Interviewer: The target is bS20, a protein of the small ribosomal subunit of Bifidobacterium longum. The site lies mostly on its helices, and the binder is a 92-residue minibinder.

Target sequence: MANIKSQKKRVLTNEKAHLRNVAVKSGLKTAIRATREAIAAGDKAAAEAAYKVAAQKLDKAAGAGVIHKNQAANRKSGLAVAINAL

Starting binder: PPELQAIVDEARVELARGGLSIDEILAIGKKYLDRLAAEMKAAGYSPDEVDSEGRTAEKIMELGAKRMSSPEDFAKFIVVILNEFMNFPDDQ

Co-folded model of the target and the binder:
Amino acid sequence: MANIKSQKKRVLTNEKAHLRNVAVKSGLKTAIRATREAIAAGDKAAAEAAYKVAAQKLDKAAGAGVIHKNQAANRKSGLAVAINAL
Amino acid sequence: PPELQAIVDEARVELARGGLSIDEILAIGKKYLDRLAAEMKAAGYSPDEVDSEGRTAEKIMELGAKRMSSPEDFAKFIVVILNEFMNFPDDQ
């Protein structure tokens, strides 16, 4: 009986973590898409501004364990390469 | 996903062979972008999102072709853009 309460807490904690991760990842998708769209428009100043937002969100997500640090670094590098080609 | 990564890996190999012009590299990039898009749709990704992100990636490739003069640098650029496109659905 004591382990039932512990299992219920673990299930609730897993669902809460999942919902937080979904919300964080949705914000990342939006910020990355905005950066790519500015790059496609050829607007370097807008791309750099959007990149700053995306990079901050990527670093924060990695620090919170939502994504791996390597994912954050790779995504930042790919966007930076594209911006620098403008 | 391993199927998408395999397509990007094939592009990397083809683009590494050397002797390619900017226009040839762009054509190869567009070919592999189309293959990635088709595989994503077959895997159940949203066709509207895949098509929208694909047009953005293609415009970026075309801008690179106009701005970059080194085929070697442009080939690396194309691989970066394909990899970014492959990962757009990640976490969504």
């Amino acid at each position: 009986m004591a382990n039932i309460k512990s299992q219920k807490k673990r299930v609730l904690t897993n669902e809460k973590a999942h919902l937080r991760n979904v919300a964080v990842k949705s914000g990342l998708k939006t910020a990355i898409r905005a950066t790519r769209e500015a790059i496609a428009a050829g607007d370097k100043a807008a791309a750099e501004a959007a990149y700053k937002v995306a990079a901050q969100k990527l670093d924060k997500a990695a620090g919170a364990g939502v994504i791996h640090k390597n994912q954050a670094a790779n995504r930042k590098s790919g966007l930076a390469v594209a911006i620098n080609a403008l | 996903p391993p199927e998408l990564q395999a397509i990007v890996d094939e592009a990397r190999v083809e683009l590494a062979r050397g002797g390619l012009s900017i226009d040839e590299i762009l054509a190869i990039g567009k070919k592999y972008l189309d293959r990635l898009a088709a595989e994503m749709k077959a895997a159940g990704y949203s066709p509207d999102e895949v098509d929208s992100e694909g047009r953005t990636a293609e415009k970026i490739m075309e801008l690179g072709a106009k701005r970059m003069s080194s085929p070697e640098d442009f080939a690396k650029f194309i691989v970066v853009i394909l990899n970014e496109f492959m990962n757009f659905p990640d976490d969504q």

What does the site offer?

Designer: Positive side chains, including the target's K29, R33, R36 and R75, sit alongside nonpolar ones such as I39, A40, V81, A82 and A85. The binder meets them mainly with its third and fourth helices. Every structure and binding effect here is computed, not measured.

Interviewer: Each design is compared with the best so far, the reference, and all mutations are in the binder. What does T56D do in helix 3?

Designer: The modelled interface deteriorates sharply. T56 rests against the target's R36, and with aspartate no reliable binding pose emerges. A nearby arginine is apparently not enough to make an acid welcome.

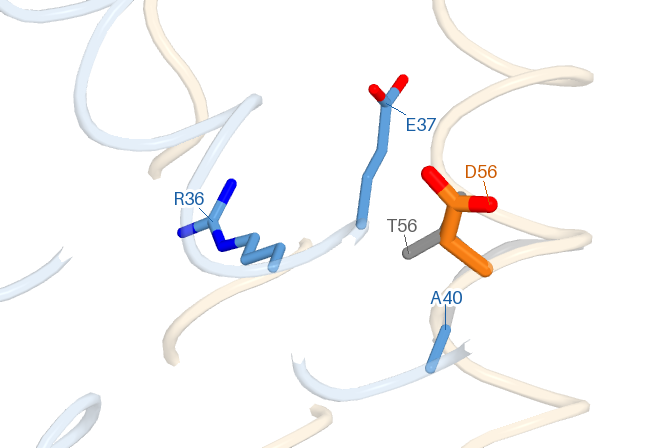
T56D overlaid on the reference pose, with the old side chain gray, the new one orange, and target R36, E37 and A40 blue. Throughout, dashed lines are the polar contacts of just the one model drawn; the text follows the consensus of the predictions, so the two can differ.

Interviewer: And E53D with R67D, in the same helix?

Designer: The modelled interaction gets much weaker, and the binder's placement becomes uncertain. In the reference, E53 forms a salt bridge with the target's R36, while R67 grazes its G42, A85 and L86. Shortening the acid may strain that bridge, but either mutation could be responsible.

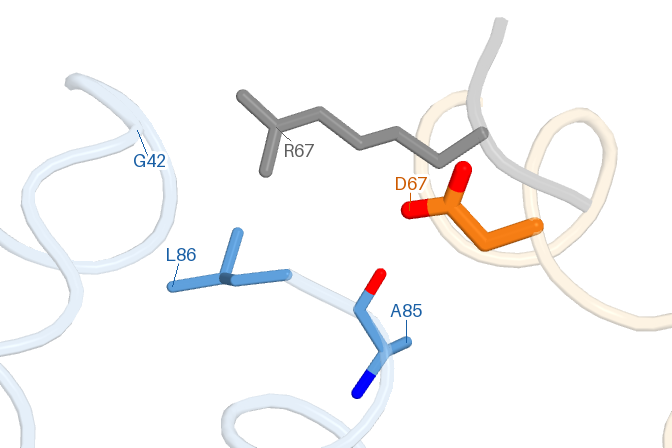
R67D beside target G42, A85 and L86.

Interviewer: What about R67F with Q92Y?

Designer: The modelled interface deteriorates badly, leaving no dependable pose. Q92, at the binder's tail, only brushes the target's K25, so the light contacts of these two positions don't explain the loss.

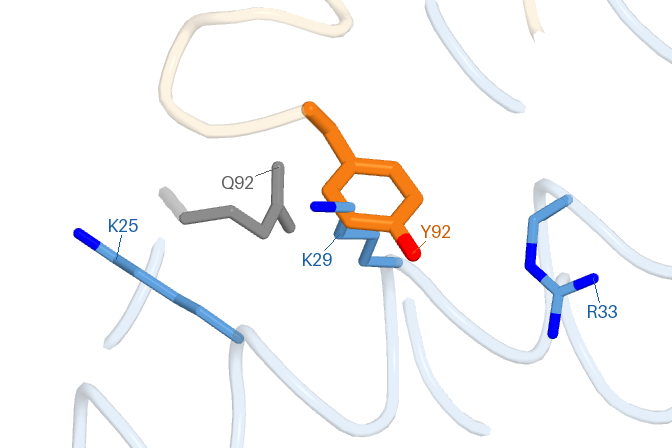
Q92Y overlaid on the reference pose, near target K25, K29 and R33.

Interviewer: How does E84Q fare in helix 4?

Designer: The modelled interface improves, and this design becomes the reference. Glutamate makes salt bridges with the target's R36 and R75. Glutamine instead hydrogen-bonds to R75 through both side chain and backbone, while staying against the target's G78. A neutral amide of the same length seems to fit better here.

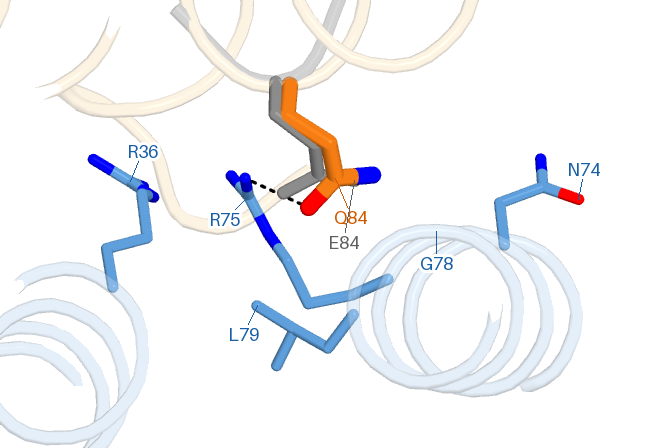
E84Q among target R36, N74, R75 and G78.

Interviewer: And V80M, a turn away?

Designer: The modelled interaction gets far weaker. Valine sits against the target's G78 and V81, whereas methionine yields no credible pose. Glycine lets helices approach closely, so there may be no room for a longer side chain.

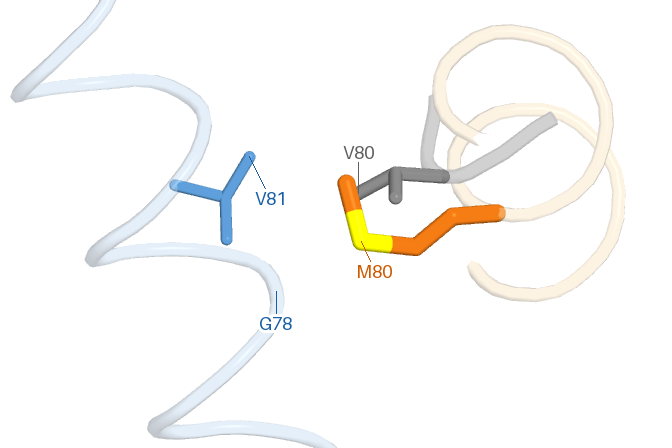
V80M facing target G78 and V81.

Interviewer: What happens with R67I alone?

Designer: The modelled interface deteriorates severely, with no settled pose. Isoleucine might seem suited to the target's nonpolar A85 and L86, but arginine evidently matters more than its faint contacts suggest.

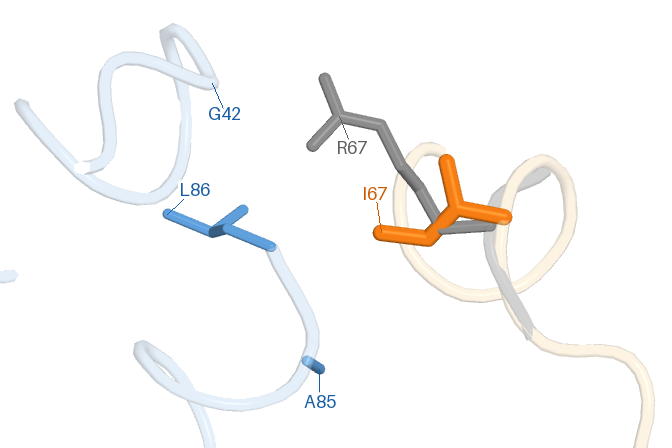
R67I overlaid on the reference pose, near target G42, A85 and L86.

Interviewer: And reversing the charge with R67E?

Designer: The modelled interaction again gets much weaker, and the binder cannot be placed reliably. One possibility is that an acid is repelled near L86, where the target chain ends in a carboxylate.

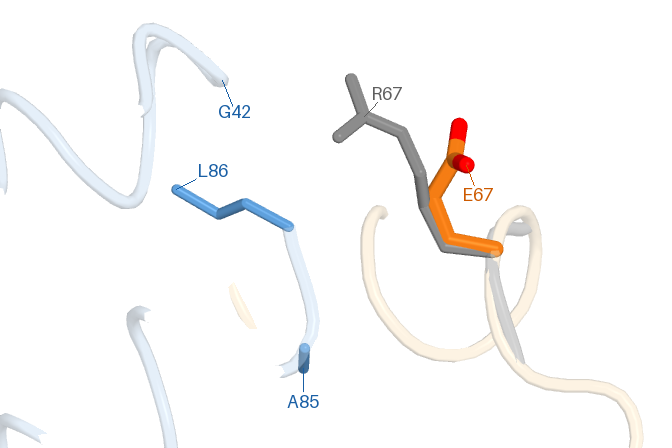
R67E overlaid on the reference pose, beside target G42, A85 and L86.

Interviewer: What does M68F do in the adjoining loop?

Designer: The modelled interface deteriorates. Phenylalanine settles against the target's A85, which methionine only skims, and binder R67 gains a hydrogen bond to the backbone of target L86. These added contacts leave the decline unexplained.

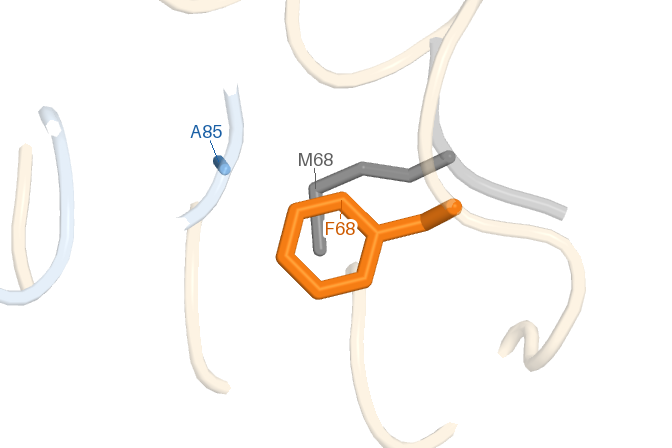
M68F next to target A85.

Interviewer: Back in helix 4, what about Q84S?

Designer: The modelled interaction gets far weaker. Serine hydrogen-bonds to the target's R36, giving up glutamine's bonds to R75 and its packing against G78. It is probably too short to do the same job.

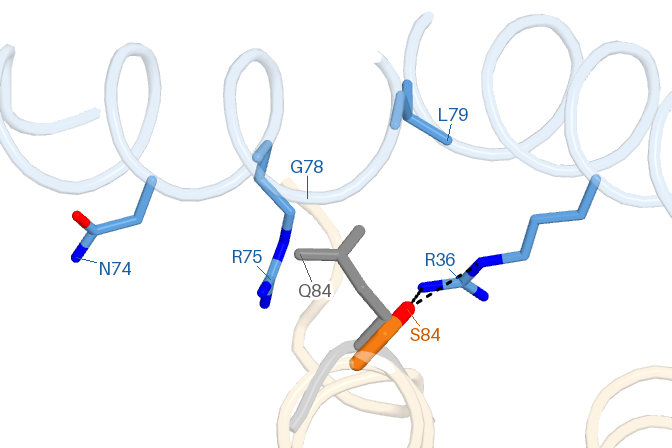
Q84S among target R36, N74, R75 and G78.

Interviewer: And Q84D?

Designer: The modelled interface deteriorates, though less than with serine. Aspartate forms a salt bridge with the target's R75 but loses the backbone hydrogen bond and the contact with G78. Together, these variants suggest that the position rewards reach and, at equal length, an amide over an acid.

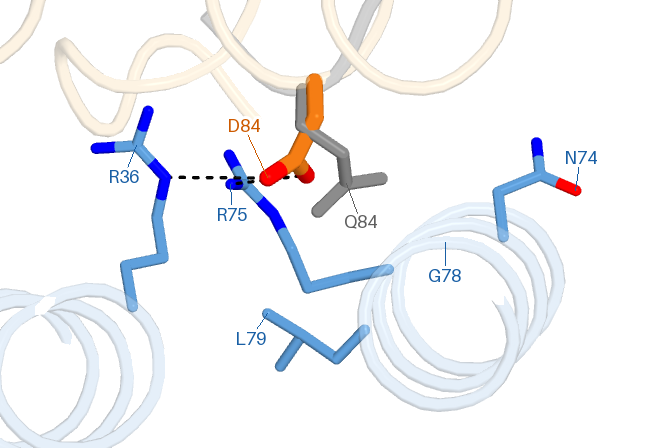
Q84D near target R36, N74, R75 and G78.

Interviewer: How does R67K compare with the reference?

Designer: The modelled interaction gets weaker, even though lysine lies more firmly against the target's L86. The loss is milder than with isoleucine or glutamate, so positive charge may supply part of what arginine offers.

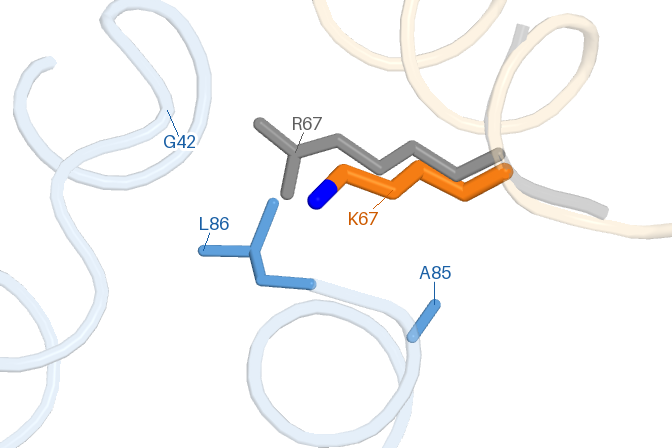
R67K beside target G42, A85 and L86.

Interviewer: What about N87Y, at the end of helix 4?

Designer: The modelled interface is about as good as before, and the reference stays. Both residues make a backbone hydrogen bond to the target's R75, which may be why the side chain matters little.

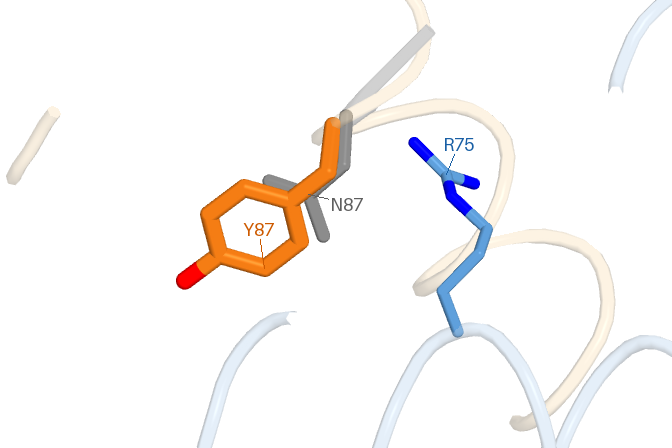
N87Y next to target R75.

Interviewer: And F85E, in that same helix?

Designer: The modelled interaction gets stronger, so the mutation joins E84Q in the reference. Phenylalanine has no consistent contact with the target, while glutamate forms a salt bridge with its R36. That plausibly restores an acidic partner the arginine lost through E84Q.

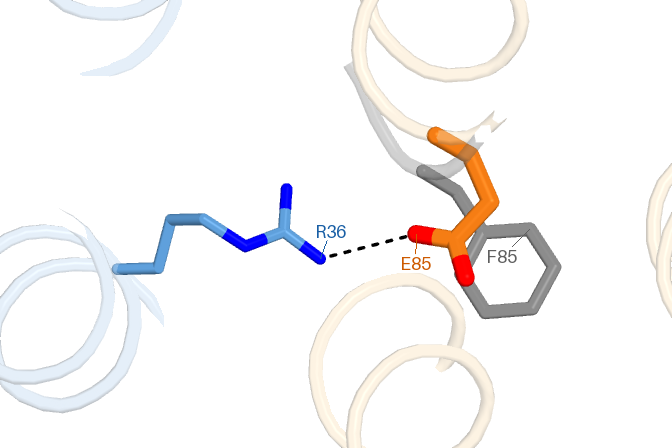
F85E next to target R36.

Interviewer: What comes of A43K with L63N?

Designer: The modelled interaction is essentially unchanged, and neither is kept. Position 43, in helix 2, makes no lasting target contact either way. In helix 3, position 63 trades packing against target L86 for a hydrogen bond to the backbone of target A40. The binder's tail gains polar contacts while its I60 leaves target R36, so gains and losses may cancel.

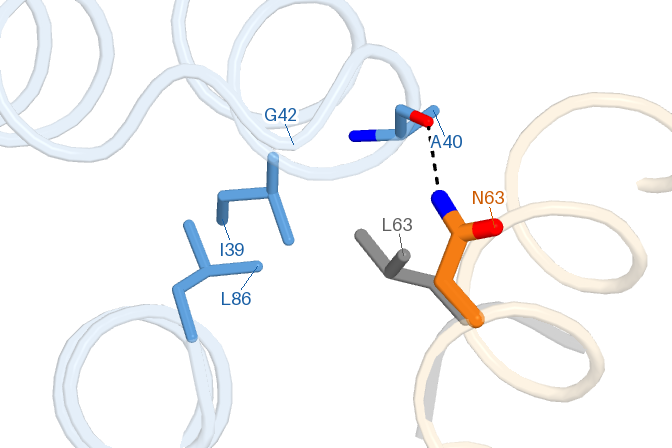
L63N among target I39, A40, G42 and L86.

Interviewer: And E72A with D90H?

Designer: The modelled interface improves, and both enter the reference. Position 72, in helix 4, has no steady target partner, and position 90, in the tail, only grazes the target before and after. Elsewhere, binder F88 gains packing and P89 a backbone hydrogen bond, both with target K29, while binder L63 shifts from target L86 to A40. The tail may be better seated, but neither mutation can be credited alone.

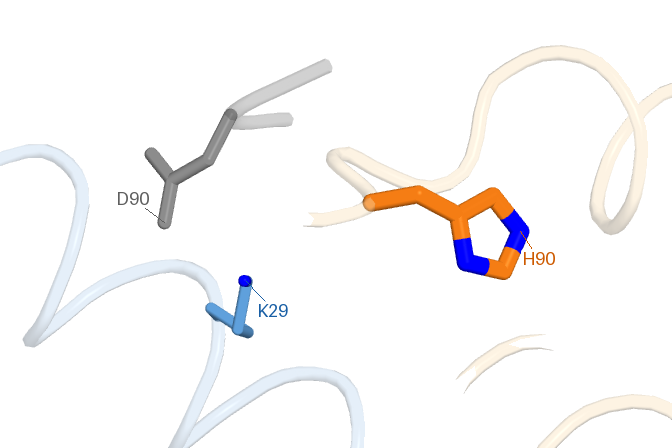
D90H near target K29, with the earlier binder overlaid on the new pose.

Interviewer: What does E85Y with H90Q do?

Designer: The modelled interaction gets weaker. Tyrosine gives up the salt bridge to target R36, and glutamine the light touch on target K29. The bridge between binder E49 and target R33 also goes, as does F88's packing against K29. Lost charge pairing is a likely cause, though the mutations aren't separated.

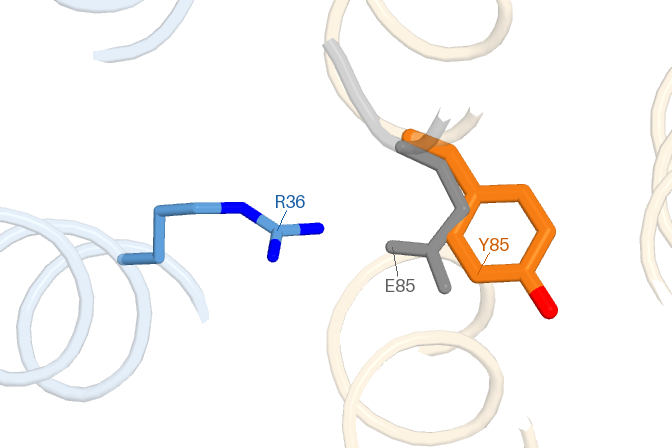
E85Y next to target R36.

Interviewer: How about T56H with I81F?

Designer: The modelled interface deteriorates greatly. Histidine loses threonine's packing against target R36, while position 81 in helix 4, previously just brushing target A82, now leans on that arginine. Binder I60 and F77 lose contact with target A40 and A85, respectively. The bulkier pair may disturb how both helices sit.

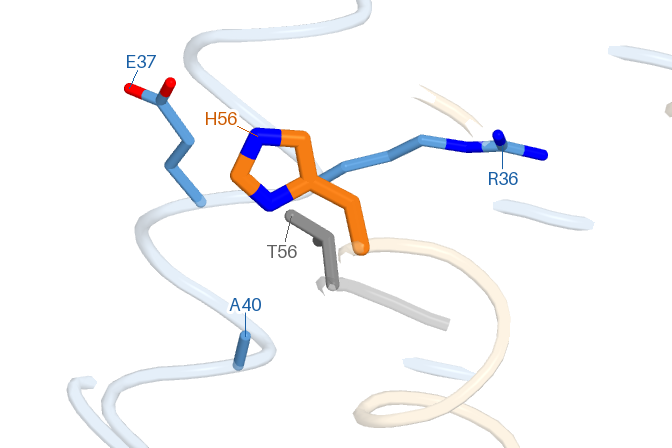
T56H near target R36, E37 and A40.

Interviewer: And F77Q with E85R?

Designer: The modelled interaction gets much weaker, with no trustworthy pose. In the reference, F77 in helix 4 covers the target's V81, A82 and A85, and E85 pairs with its R36. A polar group on that nonpolar patch, a positive charge facing arginine, or both could account for it.

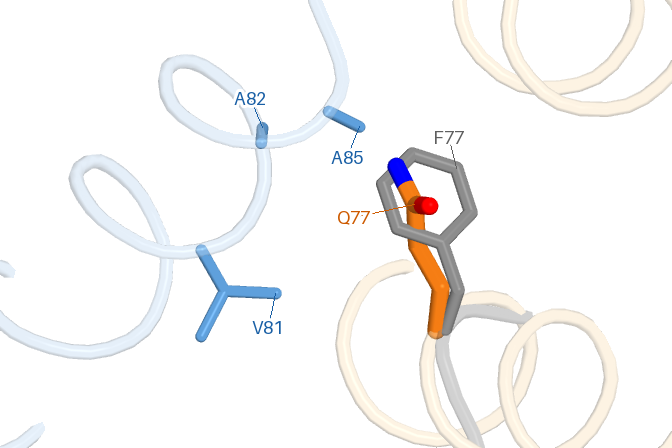
F77Q overlaid on the reference pose, facing target V81, A82 and A85.

Interviewer: What does I60Q do in helix 3?

Designer: The modelled interface deteriorates steeply. Isoleucine nestles against the target's R36, I39 and A40. Glutamine keeps the latter two contacts and hydrogen-bonds to R36's backbone, but binder E53 and Q84 lose hydrogen bonds and L63 loses its packing. The new bond probably cannot repay burying a polar group.

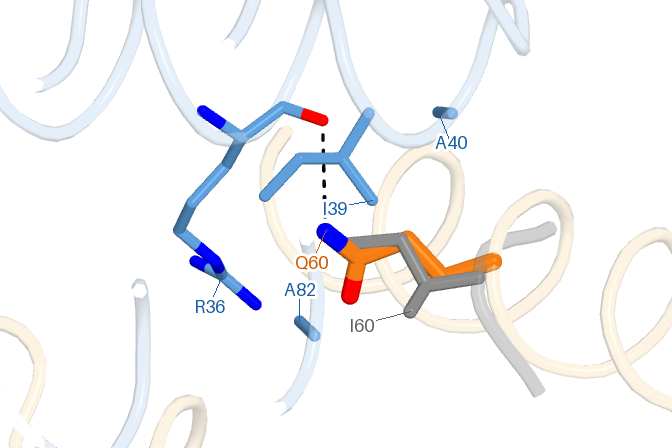
I60Q among target R36, I39, A40 and A82.

Interviewer: Which design is best overall?

Designer: The one carrying E72A, E84Q, F85E and D90H. Its modelled interface improves greatly on the start and is predicted with confidence.

Its sequence: PPELQAIVDEARVELARGGLSIDEILAIGKKYLDRLAAEMKAAGYSPDEVDSEGRTAEKIMELGAKRMSSPADFAKFIVVILNQEMNFPHDQ

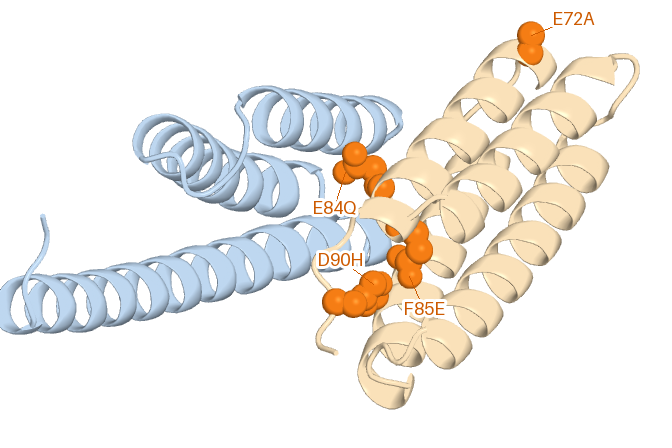
The final complex, with the target pale blue, the binder pale orange, and side chains that differ from the start as orange spheres.

Interviewer: So what does this target want from a binder?

Designer: The predictions favor close nonpolar packing bordered by well-placed acids. Binder T56, K59, I60 and L63 cover the target's R36, I39 and A40, while aromatic F77 and compact V80 cover its helix from G78 to A85. Glutamates at binder positions 49, 53 and 85 pair with the target's K29, R33 and R36. Position 84 does best as glutamine, hydrogen-bonding to target R75 and the backbone of N74. In the tail, F88, P89 and D91 gather around target K29.

The predictions also favor keeping arginine at binder position 67, despite its sparse contacts. They argue against aspartate at 56, a polar replacement at 60, extra bulk at 68 or 80, and a shorter side chain at 84. Although the site is rich in positive charge, an added acid is expected to help only where it reaches a partner without displacing good packing.